Interviewer: A histidine on a loop, beside a stretch of aromatic and aliphatic strand residues, marks this site on a bulb-type lectin domain-containing protein from Gobiidae.

The target sequence is: MRALQSHSRPTLTLTCALCRTMSRTSISTNQELRCGEFIESLNGEYYAIMQHDSNMVVYKRDHGPVWATGTNQCSGTRLVVQSDGDLVLFDSEKSVVWHSCSHVEPLSSTMRLTMCNNGELCLDNDGDTIWSSRANVEEKKK

The starting nanobody is: QVQLQESGGGLVQAGGSLRLSCAASGSVSSILEGGWYRQAPGKQREFVAISPGVLELYAGSVKGRFTISRDNAKNTVYLQMNSLEPEDTAVYYCNVYVNNKQYWGQGTQVTVSA

Predicted starting complex, target first:
């Protein structure tokens, strides 16, 4: 009766301290990035940062900014992944400062915003890309 | 009102080092973001470095040679510039976010002679 191992497989228990030193690569439905927060690509080359100047910016490490919402003269405070498939930058008054215009499909609890290794900030619905930071947004609508 | 004072520029020979400072004065809160940009004669202002929160990100042309840092006790942002090259010659501008507003320095000249 006492042959119970005190340790399960060492999957993520030891990595709780490592999680505090590692950045997230994505956020999911109803999560948000607040000023100063970011997501990082798995290869460590790209960062999507919600800046205190209200601008949401993708940087390539050792290069500089490669994409932005262009909202640096606005009052945005948080970028939200909504269940309706829209990616929305809100101010403190809950007014929309910017949005991805990707909210044409049914509600979903499986949205995910990922800083991808290829430098795109991608919004997926259950694994299907519904928006990305590339200039050809209209070609990605359904 | 917040004012920025830049200092630490000047003339230096190639291979030398300079440390730029950008001090915020007035009724200042903690600096939450700091950055450095530069403009060479006849060119557009270009990104050099930014420190949003705990990150430090650099332009490719300065990677490994320049280091941005911040001292919130002194409300100052720094740019340590090592292994300077003539191509680094420019007016350097600091940019800080403090008191819920962005501020720009007036610029400081850095000249790197061959």
């Amino acid at each position: 009766m006492r042959a119970l191992q005190s340790h399960s497989r060492p999957t993520l228990t030891l990595t709780c301290a490592l999680c505090r030193t590692m950045s997230r690569t994505s956020i999911s439905t109803n999560q948000e990035l607040r000023c100063g927060e970011f997501i990082e690509s798995l290869n460590g080359e790209y960062y999507a940062i919600m800046q205190h100047d209200s601008n949401m910016v993708v940087y390539k490490r050792d290069h500089g900014p490669v994409w932005a919402t262009g909202t640096n003269q606005c009052s945005g405070t948080r970028l939200v992944v909504q269940s309706d498939g829209d990616l929305v930058l809100f101010d403190s008054e809950k007014s929309v400062v910017w949005h991805s215009c990707s909210h044409v499909e049914p509600l979903s609890s499986t949205m995910r915003l990922t800083m991808c290794n290829n430098g795109e900030l991608c919004l997926d619905n259950d694994g299907d890309t519904i928006w990305s930071s590339r200039a050809n947004v209209e070609e990605k609508k359904k | 009102q917040v004012q920025l004072q830049e200092s630490g520029g000047g003339l230096v020979q190639a291979g030398g080092s300079l440390r730029l400072s950008c001090a915020a004065s007035g009724s200042v809160s903690s600096i939450l973001e700091g950055g450095w940009y530069r403009q060479a004669p006849g060119k557009q202002r270009e990104f050099v470095a930014i420190s949003p929160g705990v990150l430090e990100l650099y332009a490719g042309s300065v990677k490994g040679r320049f280091t941005i840092s911040r001292d919130n006790a002194k409300n100052t942002v720094y740019l340590q510039m090592n292994s300077l090259e003539p191509e680094d010659t420019a007016v350097y501008y600091c940019n800080v976010y403090v008191n819920n507003k962005q501020y720009w320095g007036q610029g400081t000249q850095v000249t790197v002679s061959a």

How do they meet?

Designer: Every structure and outcome here is a computed prediction, with no assay behind it. Numbering runs sequentially along each chain, without an antibody scheme. The histidine, target His52, meets binder Leu32 and Glu33 from CDR1 and Tyr97 from CDR3. CDR2 and framework Phe47 cover the target's strands.

Interviewer: How does E33Y+Y58V fare?

Designer: It ranks far worse than the start, our reference. Binder Glu33 normally hydrogen-bonds to the backbone of target His52, while binder Tyr58 pairs backbones with target His63. The candidate has no reliable placement, and the two effects cannot be separated.

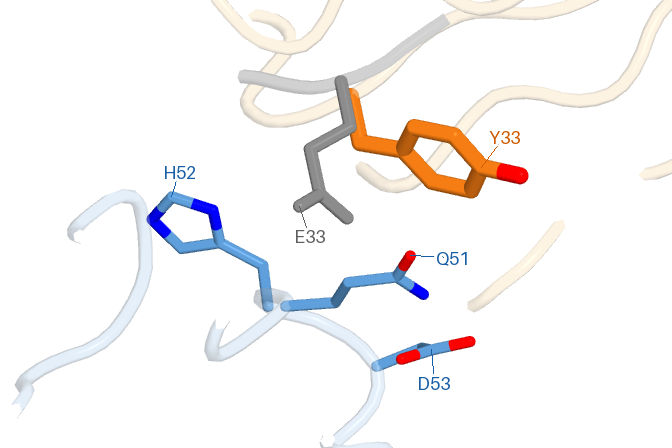
E33Y overlaid on the earlier pose near target Gln51, His52 and Asp53, with the old side chain gray, the new orange and target residues blue. Each close-up shows one of several predicted models, with close polar atoms joined by dashes; the text goes by what most predictions agree on, which may be fewer bonds.

Interviewer: And I50V+L57A, in CDR2?

Designer: Far lower, with no dependable pose. Binder Ile50 and Leu57 both rest against target Tyr59, and Leu57 also reaches target Tyr47. Shortening both probably leaves those rings poorly covered.

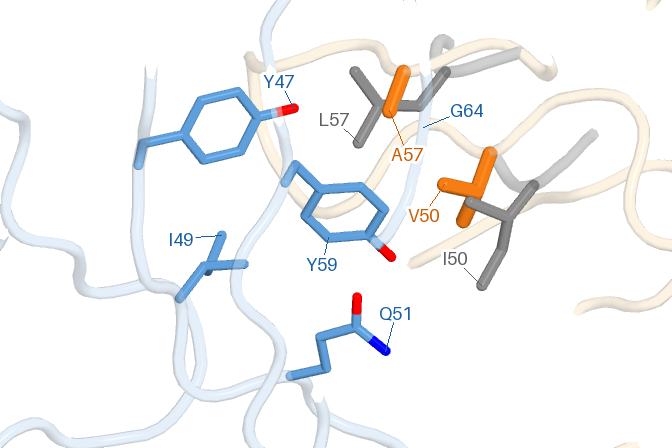
I50V+L57A with target Tyr47, Ile49 and Tyr59.

Interviewer: What about P52V, also in CDR2?

Designer: It ranks far better and becomes the reference. Valine touches target Ile49 just as proline does, so the contacts don't explain the gain. Removing proline's backbone constraint may let the loop settle more comfortably.

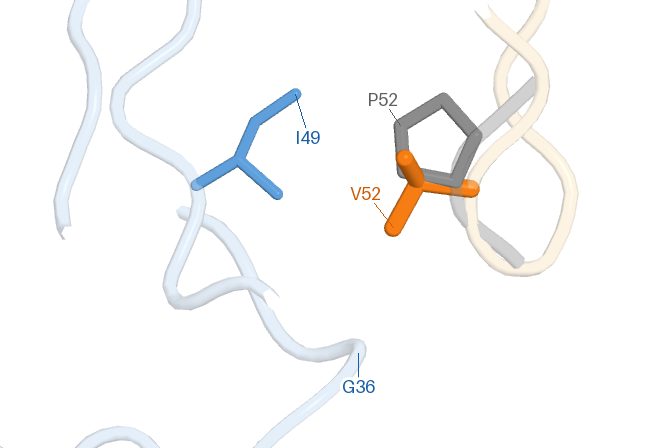
P52V beside target Gly36 and Ile49.

Interviewer: K101R, in CDR3?

Designer: It ranks about the same, so lysine stays. The positive charge is preserved, and neither side chain touches the target consistently.

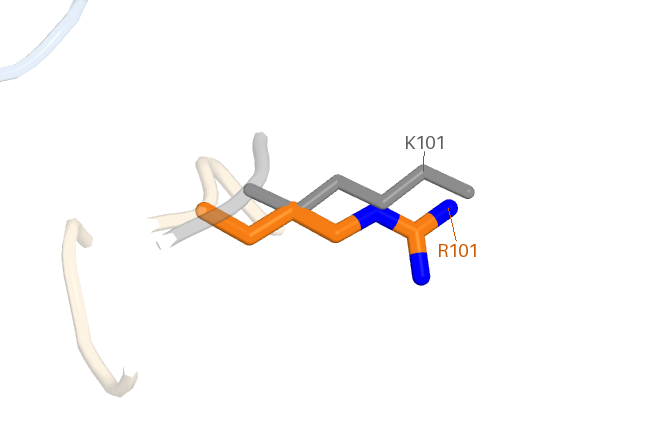
K101R, with no target residue near enough to draw.

Interviewer: Where does Y97N land?

Designer: Lower. In the reference, binder Tyr97 lies against target His52 and Asp53. Asparagine keeps the histidine contact and hydrogen-bonds to its backbone, but loses the aspartate. Binder Glu33 also gains a hydrogen bond to the backbone of target Asp53. The new bonds apparently fail to make up for the ring.

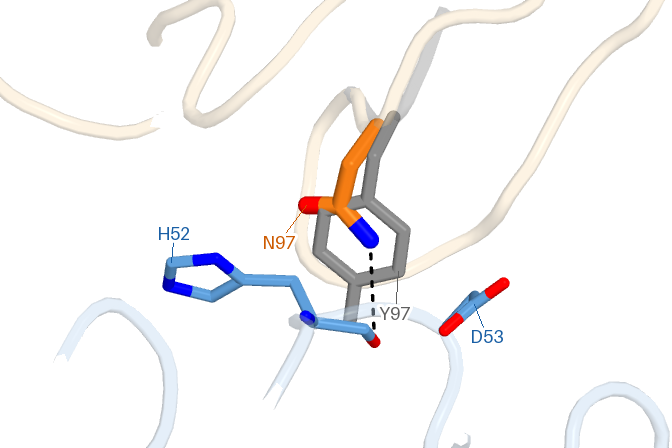
Y97N next to target His52 and Asp53.

Interviewer: What happens with L57M?

Designer: The candidate ranks far worse. Methionine keeps target Tyr59 but loses Tyr47, and the pose moves. Leucine's branched tip seems to span the two rings better than a flexible, unbranched chain.

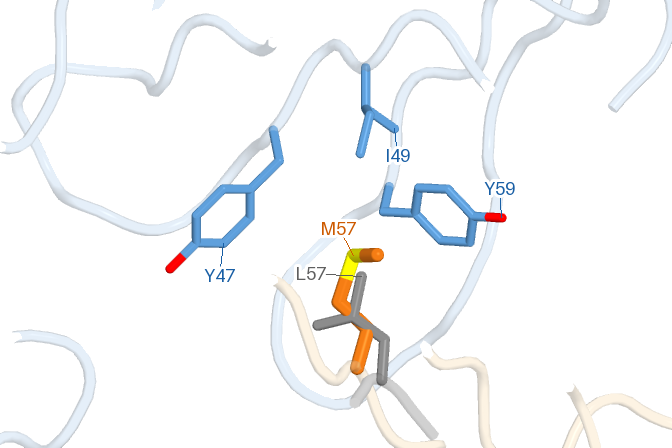
L57M among target Tyr47, Ile49 and Tyr59.

Interviewer: And L32K?

Designer: Roughly level, and it isn't kept. Lysine leans on target His52 as leucine does, perhaps through its hydrocarbon stem, although binder Glu33 loses touch with target Gln51.

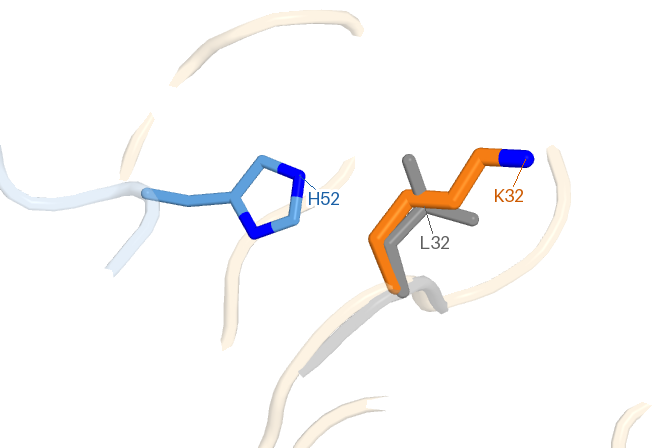
L32K by target His52, with the old binder overlaid on the new pose.

Interviewer: How about E33G?

Designer: It ranks far lower. The reference's Glu33 sits against target Gln51 and His52, hydrogen-bonding to both the histidine's backbone and its side chain. Glycine has no side chain to do this, and no convincing pose emerges.

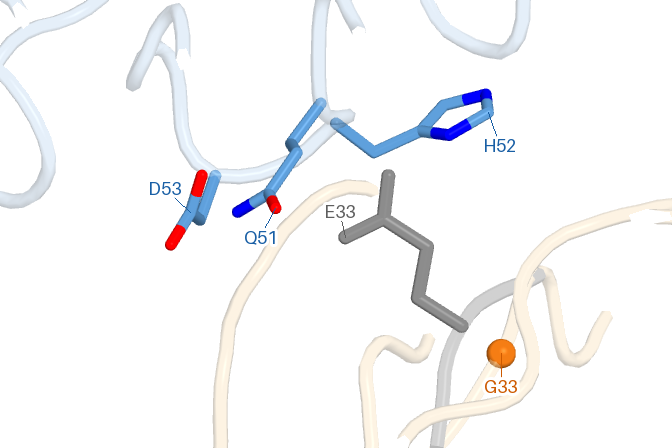
E33G overlaid on the earlier pose near target Gln51, His52 and Asp53.

Interviewer: What does Y97A do?

Designer: The ranking is essentially unchanged, and tyrosine stays. Alanine still meets target His52 and Asp53 in a shifted pose, where binder Phe47 reaches target His63 and binder Gln102 hydrogen-bonds to target Asn72. Those additions may offset the missing ring.

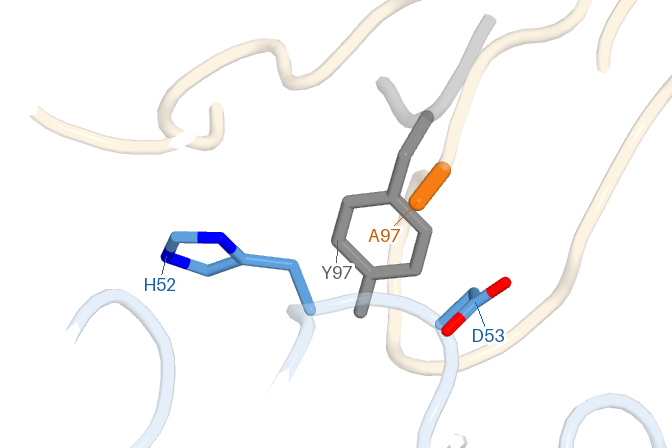
Y97A with target His52 and Asp53.

Interviewer: L57K?

Designer: That ranks far worse, and the binder's placement becomes uncertain. Where leucine covers target Tyr47 and Tyr59, lysine brings an unbranched chain and a charge that is probably costly to bury.

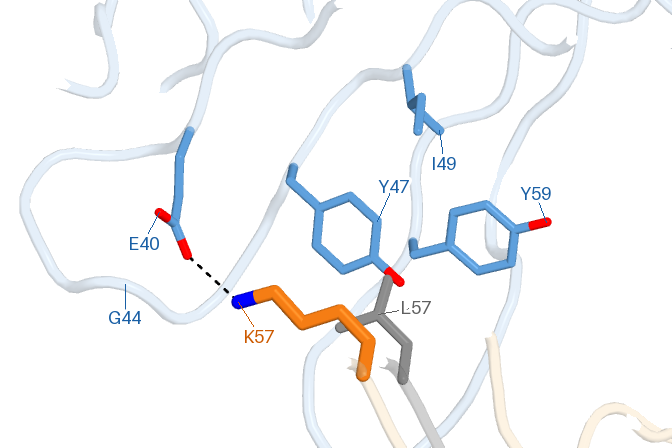
L57K near target Glu40, Tyr47, Ile49 and Tyr59.

Interviewer: How does Y97L compare?

Designer: It ranks far lower. Leucine touches target His52 and Asp53, as tyrosine does, so the contacts offer no explanation. Since alanine is tolerated, an awkward branched shape is a likelier cause than ring loss alone.

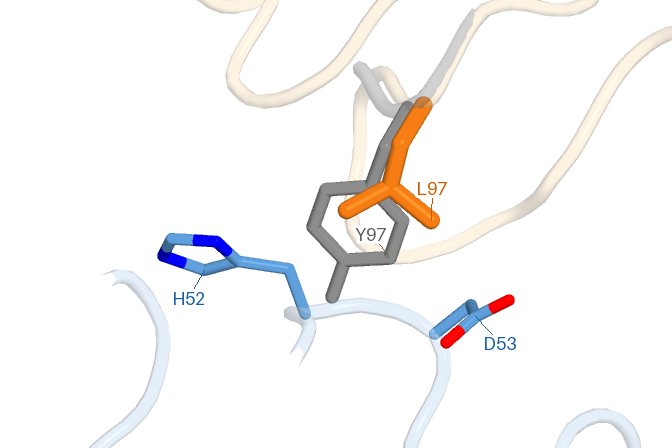
Y97L beside target His52 and Asp53.

Interviewer: And Y58H+A59H, in CDR2?

Designer: The pair ranks worse. Binder His58 only grazes target Asp62, His63 and Gly64, lacking tyrosine's backbone hydrogen bond to His63. Binder position 59 makes marginal contact either way. The lost bond may matter, but neither substitution is isolated.

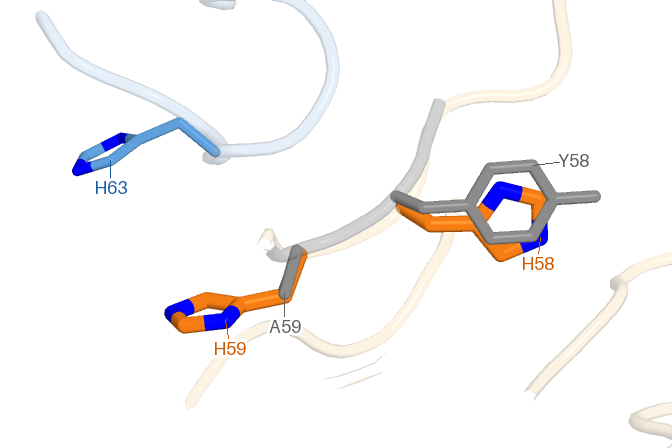
Y58H+A59H alongside target His63.

Interviewer: What of E33N?

Designer: Far lower, without a trustworthy pose. Asparagine can form hydrogen bonds, but it is neutral and shorter than glutamate, so it may be unable to reproduce those with target His52.

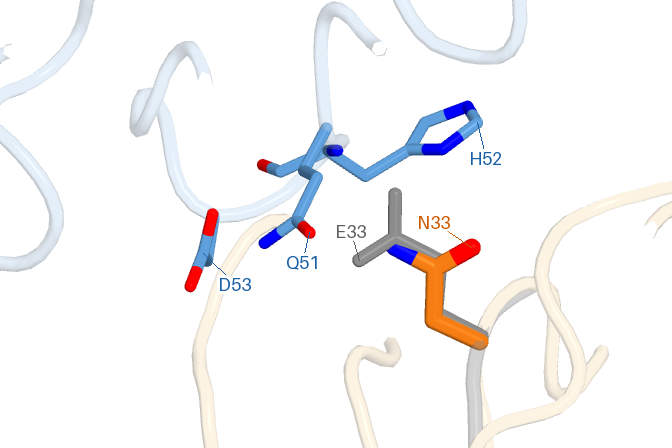
E33N superimposed on the earlier pose, with target Gln51, His52 and Asp53.

Interviewer: And E33I?

Designer: This also ranks far worse, with no clear placement. Isoleucine's side chain cannot hydrogen-bond to target His52. Glutamate's bonds appear to outweigh any repulsion from nearby target Asp53.

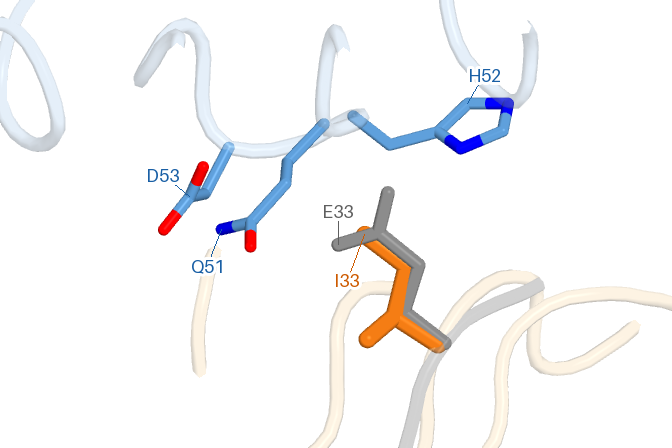
E33I placed on the earlier pose beside target Gln51, His52 and Asp53.

Interviewer: Where does L55M, in CDR2, come out?

Designer: It ranks lower. Both side chains contact target Phe38, Tyr47 and Ile49, leaving the cause unclear. Leucine may fill that hydrophobic patch more snugly, with less flexibility to give up.

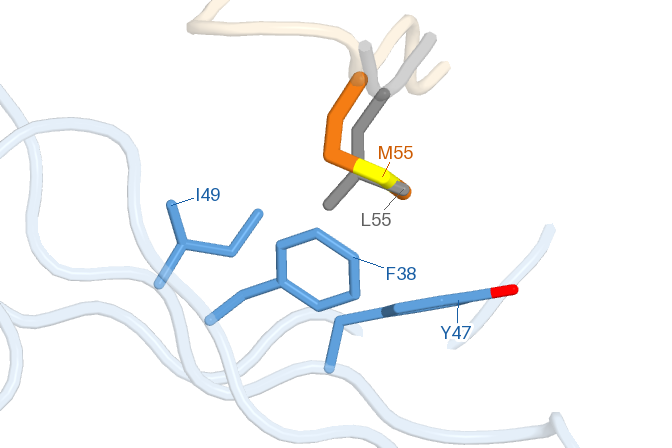
L55M among target Phe38, Tyr47 and Ile49.

Interviewer: What about Q102K, in CDR3?

Designer: It ranks higher, joining P52V in the reference. Glutamine already touches target Asp53; lysine keeps that contact and adds a salt bridge as the pose adjusts. Pairing with the negative charge plausibly explains the gain.

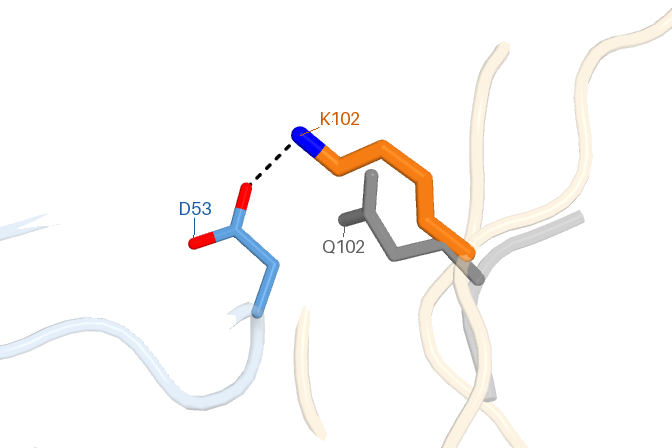
Q102K next to target Asp53.

Interviewer: And G53S+Y97F?

Designer: This candidate ranks better and becomes the reference. In CDR2, binder Gly53 has no lasting contact, whereas serine touches target Gly36 and hydrogen-bonds to its backbone. Neighbouring binder Val54 now meets target Phe38. Binder Phe97 stays against target His52 and Asp53, but lacks the hydrogen bond that tyrosine makes to the histidine's backbone in the preceding reference. Either substitution, or both, could be responsible.

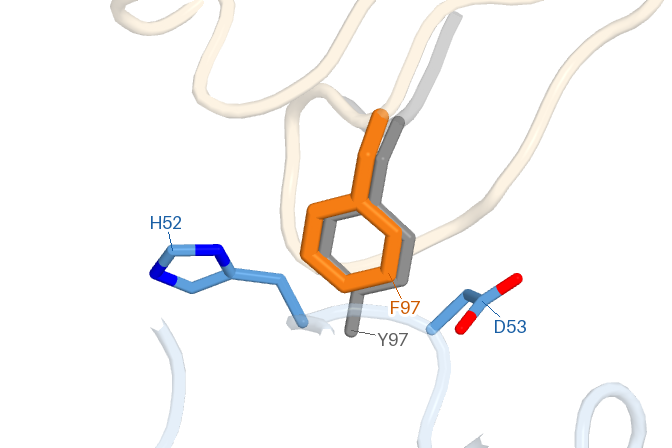
Y97F with target His52 and Asp53.

Interviewer: Which design ranks highest overall?

Designer: The one carrying P52V+G53S+Y97F+Q102K. It ranks far better than the start, and its interface is predicted with confidence.

Its sequence is: QVQLQESGGGLVQAGGSLRLSCAASGSVSSILEGGWYRQAPGKQREFVAISVSVLELYAGSVKGRFTISRDNAKNTVYLQMNSLEPEDTAVYYCNVFVNNKKYWGQGTQVTVSA

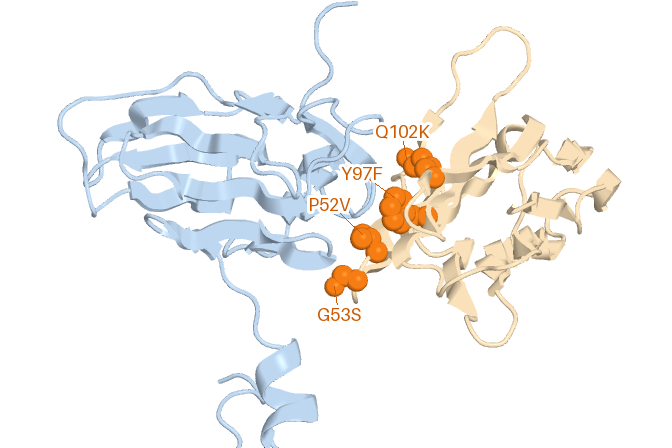
The whole final complex, with the target pale blue, the binder pale orange and side chains that differ from the start as orange spheres.

Interviewer: So what does this target want from a binder?

Designer: At the target's loop, the predictions favor binder Glu33 hydrogen-bonding to target His52, and binder Lys102 pairing with target Asp53. Binder position 97 accommodates an aromatic ring, or alanine with a change of pose.

On the strands, they favor branched hydrophobic side chains: binder Val52 on target Ile49, binder Leu55 across target Phe38, Tyr47 and Ile49, and binder Leu57 over target Tyr47 and Tyr59. A small hydrogen-bonding residue, binder Ser53, may help, though its gain comes only alongside Phe97. The best design also retains backbone bonds from binder Tyr58 and Gly60 to target His63 and Asp62, and a salt bridge from binder Lys63 to that aspartate.

They argue against replacing the binder's Glu33, trading Leu55 or Leu57 for methionine, putting lysine at 57, shortening Ile50 and Leu57 together, or placing leucine or asparagine at 97.